Shaping a minibinder for glutathione S-transferase GST-4.5

A phenylalanine stands out on one helix of the target, glutathione S-transferase GST-4.5 from Pseudomonadota, at a site that mixes greasy side chains with arginines and lysines. The starting design is a 76-residue minibinder.

Target sequence: MAASLTLYSNPMSRGRIARWMLEEVGQPYEVRYLDYGAPMKSPEYLAINPMGKVPTLVHGGRIVTEYAAICAYLADAFPEAGLAPADRSSYYRWLFFGAGPFEATVIAKICGWIVPDDKRGQVGFGSLDVALDALERAVSENPYLAGDTFSAVDVATGSQIGYGMRFGTIGSRPALEAYWARISERPALRRATDADDAALAEQKG

Starting binder sequence: DDDDLSDAMLKQFLEMVKKMAAEADDDFTDDNFFEVIFFFFFYFGDDDDFSMDEEEQKFRKLLAENFGSDFVDNLR

Structure prediction before any mutation:
């Protein structure tokens, strides 16, 4: 008997990234949508995710939180999907870069946080332009973040690039646009997007 | 201090709305409005007593102040 896969999500959340990863893996799964506010802070949900956040993956009794961790976990749990590269060096680099320094520079821009020049070395995330230069170089040298093949890091960090361009938070660069065009044509992303868009349309009424 | 952070986030919201309205010609729809809400919930939607109804009201108020109440009333 295959262990169950349940994704707790919201169609206006990073849960969209985790759903894309589930579609890439190709195993049966169930989605339980939670509204923001009281449902995510209910005692029942806090027992699963004490932070009261989505996404959360439950796999056969195992609980995995954080969208990038969910992507990596699924790639390892279902190795026949071929979504974890044998050489994990660039894969780990860009997974942690995406969830750490890259996200931090985007949040700092959105919030209008100006780091004084004499404090930049202390905050550890650099500038958005430096982060984008690094990503641009990576996807100019290779078609995917971890090299020649698509992997879970393209779902996780690639989504941050895609949403950053969609929302206008990172602007646009030709190499990043070309990269997103390569990975966003995948049928798994279309299936995941269609499902979450349908759920969003039902919430709007 | 909290006011300063809230002001910066709301100004970023307004800049997004202005850009989307300019590209959409004369029709800023509910889909455009929900895209901006998705933006905020994607980046910030996990904090405290953050409420979609409350944030939607803040955004609608800001839109009315900058584009007029007719603009907001014409959102589907």
């Amino acid at each position: 008997m295959a262990a169950s896969l349940t994704l707790y999500s919201n169609p206006m959340s990073r849960g969209r990234i985790a759903r894309w990863m589930l579609e890439e893996v190709g195993q049966p799964y169930e989605v339980r949508y939670l509204d923001y506010g009281a449902p995510m802070k209910s005692p029942e949900y806090l027992a699963i995710n004490p932070m009261g956040k989505v996404p959360t993956l439950v796999h056969g009794g195992r609980i995995v939180t954080e969208y990038a961790a969910i992507c990596a976990y699924l790639a390892d749990a279902f190795p026949e999907a071929g979504l974890a590269p044998a050489d994990r060096s660039s894969y780990y680099r860009w997974l942690f870069f995406g969830a750490g320094p890259f996200e931090a520079t985007v949040i700092a821009k959105i919030c209008g946080w100006i780091v004084p020049d004499d404090k930049r070395g202390q905050v550890g995330f650099g500038s958005l332009d430096v982060a984008l230069d690094a990503l641009e170089r990576a996807v100019s040298e290779n078609p995917y973040l971890a090299g020649d093949t698509f992997s879970a890091v393209d779902v996780a960090t690639g989504s941050q690039i895609g949403y950053g361009m969609r929302f206008g938070t990172i602007g646009s660069r030709p190499a990043l646009e070309a990269y997103w065009a390569r990975i966003s044509e995948r049928p798994a992303l279309r299936r995941a997007t269609d499902a979450d868009d349908a759920a969003l349309a039902e919430q709007k009424g | 201090d909290d006011d300063d952070l809230s002001d910066a986030m709301l100004k970023q919201f307004l800049e997004m709305v202005k850009k989307m309205a300019a590209e959409a010609d004369d029709d800023f729809t509910d889909d455009n409005f929900f895209e901006v809400i998705f933006f905020f919930f994607f980046y910030f939607g996990d904090d405290d007593d953050f409420s979609m109804d409350e944030e939607e009201q803040k955004f609608r108020k800001l839109l009315a102040e900058n584009f007029g109440s007719d603009f907001v009333d014409n959102l589907r």

Nothing here is measured in the laboratory; structures and binding outcomes alike are computed predictions.

That phenylalanine is the target's F167, and the binder's second helix lies across it. Each round makes one or more replacements in the parent, the best binder so far, and compares the variant with it.

1. What is I37L likely to do to binding? The binder's I37, in helix 2, rests against target M12. The replacement is predicted to enhance binding, and the variant becomes the parent. Leucine keeps the M12 contact, and binder D47 gains a salt bridge to target K53, although binder L5 and M16 lose contacts. Leucine generally suits a helix better than isoleucine, which branches near the backbone, and that may explain the gain.

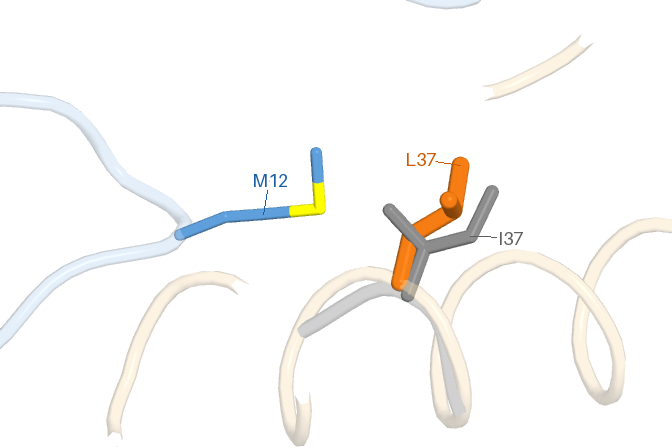
I37L beside target M12, with the old side chain in gray, the new one in orange and target residues in blue. In every panel, a dashed line is a polar contact in that particular model; only those that persist from model to model count as bonds in the text.

2. Which is predicted to bind more strongly, the parent or Y43S? The binder's Y43, in helix 2, lies against target V106, I107, I110, F167 and T169, and hydrogen-bonds to T169. The parent is predicted to be stronger. Serine makes a backbone hydrogen bond to target R14 but gives up all of the tyrosine's contacts. It is probably too small and polar to cover this hydrophobic patch.

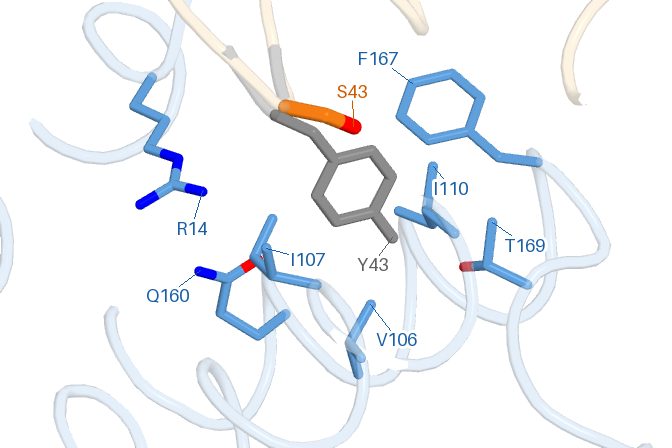
Y43S with target R14, V106, I107, I110, F167 and T169.

3. Is M16N predicted to bind more strongly? The binder's M16, in helix 1, only grazes target F167. No, the variant is predicted to bind more weakly. Asparagine finds no lasting partner on the target, and the salt bridge from binder D47 to target K53 disappears. So faint an original contact hardly explains the loss; asparagine may also be a poorer support for the helix.

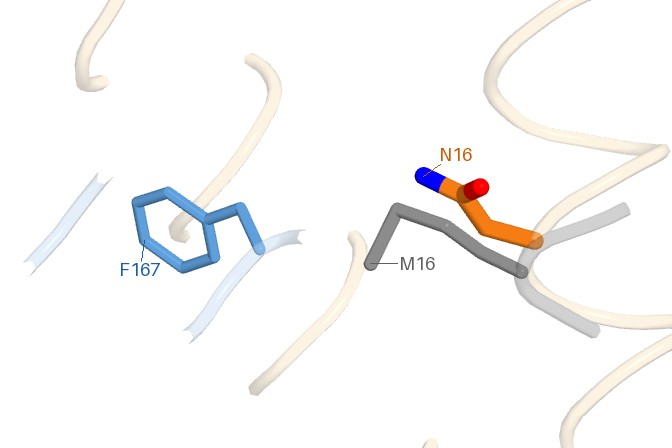
M16N near target F167.

4. Would swapping the parent for E35F+S51T improve our hit? The binder's E35, in helix 2, forms a salt bridge with target R166 and touches F167, while its loop residue S51 brushes target Y36 and G37. No, the prediction is a setback. The new phenylalanine lies against R166 and F167 but cannot pair with the charge, and threonine stays as peripheral as serine. The lost salt bridge is a plausible cause, though the two replacements cannot be separated.

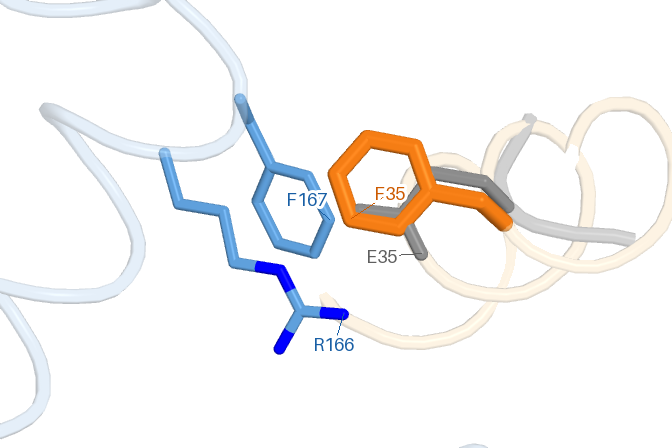
E35F with target R166 and F167.

5. What is F38L likely to do to binding? The binder's F38, in helix 2, nestles among target M12, S13, R16, Y163, R166 and F167. The replacement is predicted to diminish binding. Leucine reaches only M12 and F167. Being hydrophobic seems insufficient here: a broad, flat ring can probably span the aromatic and arginine side chains lining this pocket in a way that leucine cannot.

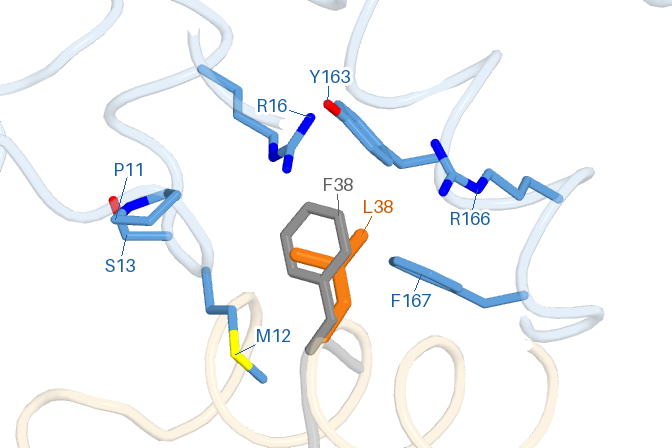
F38L with target M12, S13, R16, Y163, R166 and F167.

6. How does F38M+Y43L rank against the parent? The binder's F38 occupies the pocket between target M12 and F167, and its Y43 covers the patch around target I107 and I110. The parent is predicted to be far stronger. The variant cannot be placed reliably on the target, so its contacts are unknown. Removing both rings probably takes away too much of the interface, but the share of each is unclear.

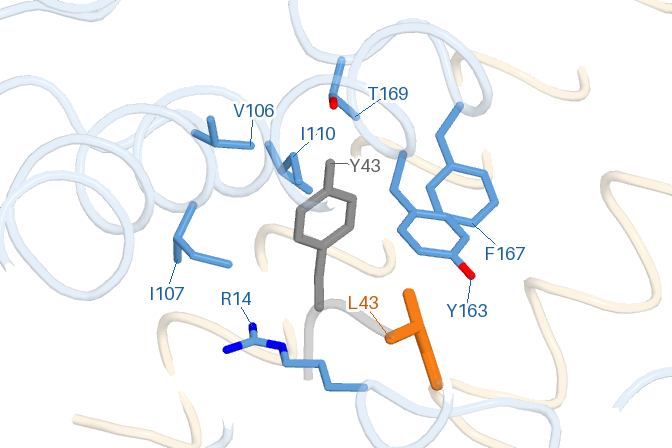
Y43L, with the variant laid onto the parent's pose, near target V106, I107, I110, F167 and T169.

7. Is D48T predicted to bind more strongly? The binder's D48 sits in a loop, in faint contact with target K41. Yes, the variant is predicted to be stronger, and it becomes the parent, carrying I37L with it. Threonine settles against target Y36, and binder M52 gains a contact and a backbone hydrogen bond with target D35. An uncharged side chain with a methyl group probably suits the tyrosine better than aspartate does. The gain comes despite lost salt bridges from binder D31 and D47 to target K204 and K53.

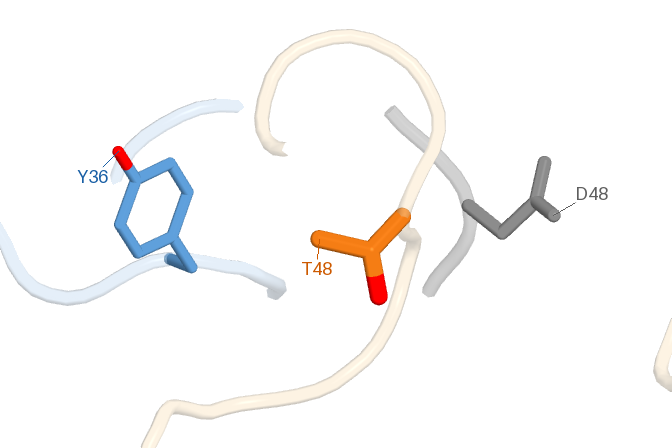
D48T beside target Y36.

8. Would moving to Q12A+F50L improve our hit? The binder's Q12, in helix 1, touches target I110, and its loop residue F50 skims target Y36 and G37. Yes, an improvement is predicted, and both replacements join the parent. Alanine keeps the I110 contact, leucine remains marginal, and binder K19 gains a hydrogen bond to the backbone of target G168, while a few contacts from helix 2 fade. A small, helix-friendly alanine may let helix 1 sit more snugly, but neither replacement can be credited alone.

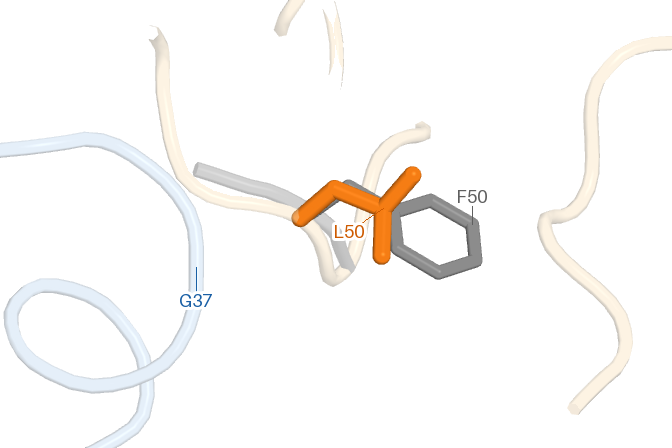
F50L near target G37.

9. What is Y43P likely to do to binding? The binder's Y43 still covers the target's hydrophobic patch and hydrogen-bonds to its T169. The replacement is predicted to diminish binding greatly, and no trustworthy bound arrangement emerges. Like serine, proline removes the ring and its hydrogen bond. It also lacks a backbone NH, so it probably distorts the helix that carries most of the interface.

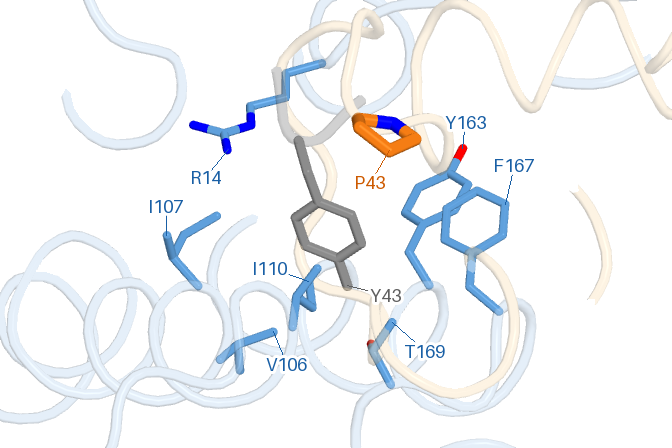
Y43P, with the variant laid onto the parent's pose, near target V106, I107, I110, F167 and T169.

10. Which is expected to bind more strongly, the parent or F34D? The binder's F34, in helix 2, leans on target K204. Neither; they are predicted to be about equivalent, and the parent stays. Aspartate forms a salt bridge with the same lysine. Lysine offers both a greasy stem and a charged tip, so one kind of contact may simply substitute for the other.

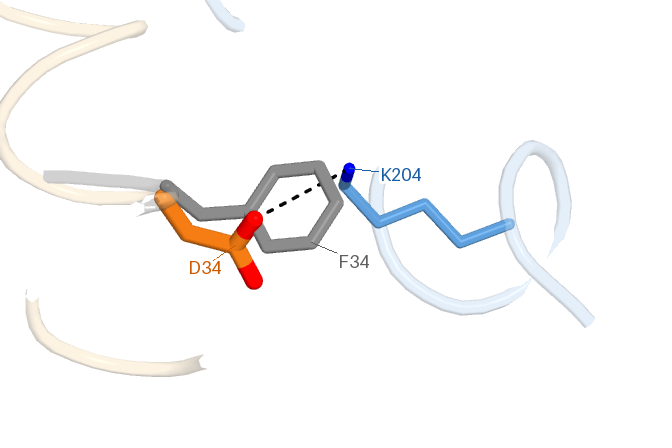
F34D beside target K204.

11. Is S51L predicted to bind more strongly? The binder's S51, in the loop before helix 3, lightly touches target D35, Y36 and G37. No, the variant is predicted to bind far more weakly. Leucine holds no stable contact with the target. Binder M52 loses its touch on target M12 and its backbone hydrogen bond to D35, and binder K19 loses its bond to target G168. A bulkier side chain may unsettle the loop and shift the binder, which would also fit round 4, though threonine is not tested alone.

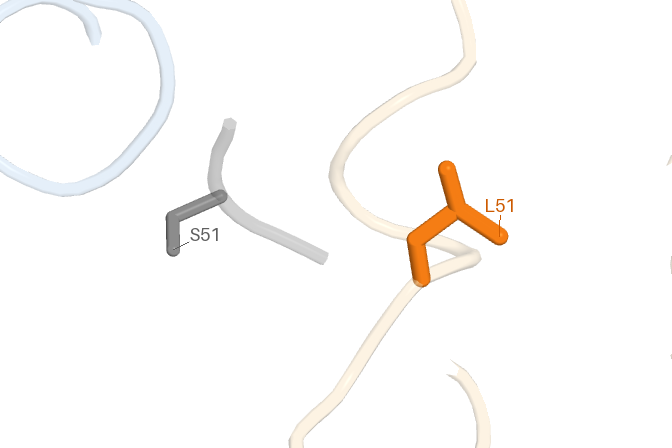
S51L, with the parent laid onto the variant's pose and no target residue close enough to draw.

12. Would swapping the parent for F38R+F42M improve our hit? The binder's F38 sits among target M12, R16, Y163, R166 and F167. Its F42, a turn along helix 2, contacts target R14, I17, Q160, Y163 and F167, with a backbone hydrogen bond to R14. No, a large setback is predicted. Arginine touches M12 and R16, bringing like charges together. Methionine keeps the backbone bond and touches target S13, R14 and Y163, while binder Y43 slips off target F167 and T169. Charge repulsion probably contributes, but this round alone cannot divide the blame.

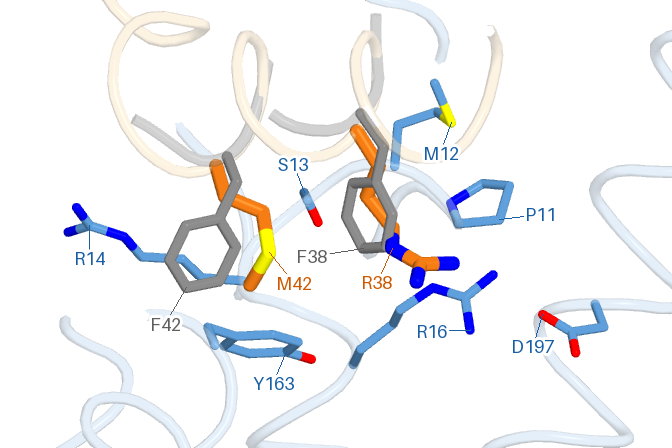
F38R+F42M with target M12, S13, R14, R16 and Y163.

13. What is D27E likely to do to binding? The binder's D27 lies in a loop with no persistent target contact. Likely nothing, according to the prediction, so the parent stays. Glutamate does not engage the target either, and a slightly longer acid away from the interface presumably changes little.

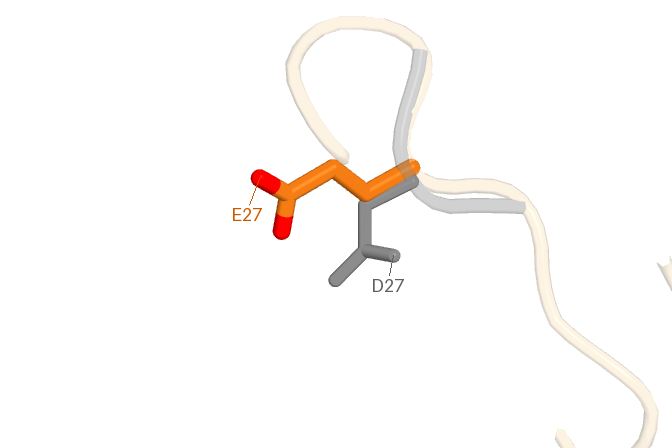
D27E, with no target residue close enough to draw.

14. How does F42M alone rank against the parent? The binder's F42 lies against target R14, I17, Q160, Y163 and F167. The two designs are predicted to be about equal, and the parent is kept. Methionine retains R14, Y163, F167 and the backbone hydrogen bond, trading I17 and Q160 for target S13. A long, flexible hydrophobic chain apparently serves here. This points to F38R, alone or in combination, as the source of the loss in round 12.

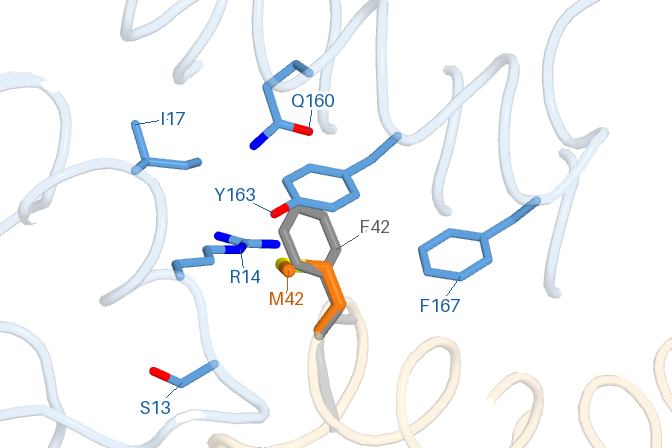
F42M with target S13, R14, I17, Q160, Y163 and F167.

15. Is M16V+F38R predicted to bind more strongly? The binder's M16 brushes target F167 and T169, and its F38 fills the pocket flanked by target R16 and R166. No, the variant is predicted to bind more weakly. Valine loses touch with the target. Arginine contacts M12, R16 and F167 and hydrogen-bonds to target Y163, but puts its positive charge near both R16 and R166. Repulsion is again a likely factor, although valine may contribute, since M16N is also unfavorable.

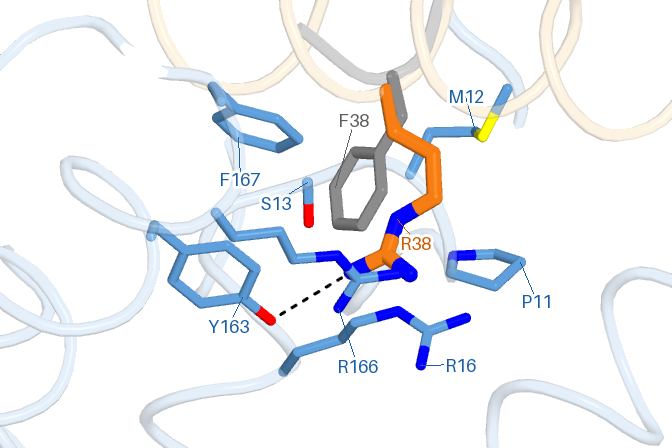
F38R with target M12, R16, Y163, R166 and F167.

The best design overall comes from round 8 and carries Q12A+I37L+D48T+F50L. It is predicted to bind far better than the starting design, with a confidently modelled interface.

Final binder sequence: DDDDLSDAMLKAFLEMVKKMAAEADDDFTDDNFFEVLFFFFFYFGDDTDLSMDEEEQKFRKLLAENFGSDFVDNLR

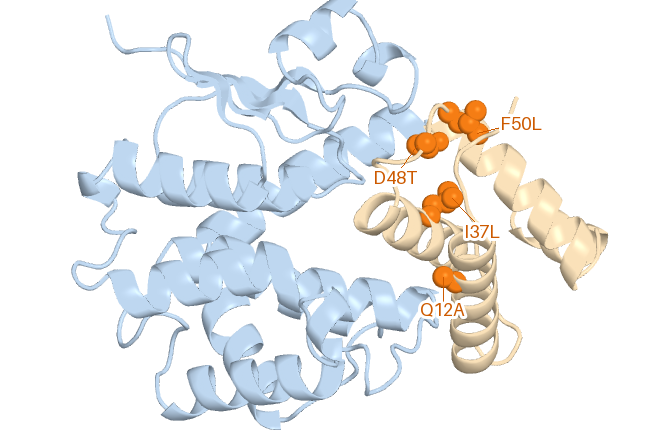
The whole final complex, with the target in pale blue, the binder in pale orange and the side chains that differ from the start as orange spheres.

For this target, the predictions favor a helix that sets large hydrophobic side chains around the target's F167. Binder position 38 does best as phenylalanine, spanning target M12, R16, Y163 and R166. Position 43 does best as tyrosine, covering target V106, I107 and I110 and hydrogen-bonding to T169. Position 42 accepts phenylalanine or methionine, both keeping the backbone bond to target R14. Binder F39, F41 and F44 extend this surface but are untested.

Around that core, the predictions favor leucine at binder position 37, threonine at 48 against target Y36, methionine at 16, and alanine at 12 together with leucine at 50. The acids at binder positions 35 and 46 pair with target R166 and K53, though neither is tested alone, and position 34 can meet target K204 with a ring or an acid. The predictions argue against smaller side chains at 38 or 43, proline at 43, a positive charge at 38 between the target's arginines, and bulk in place of the binder's S51.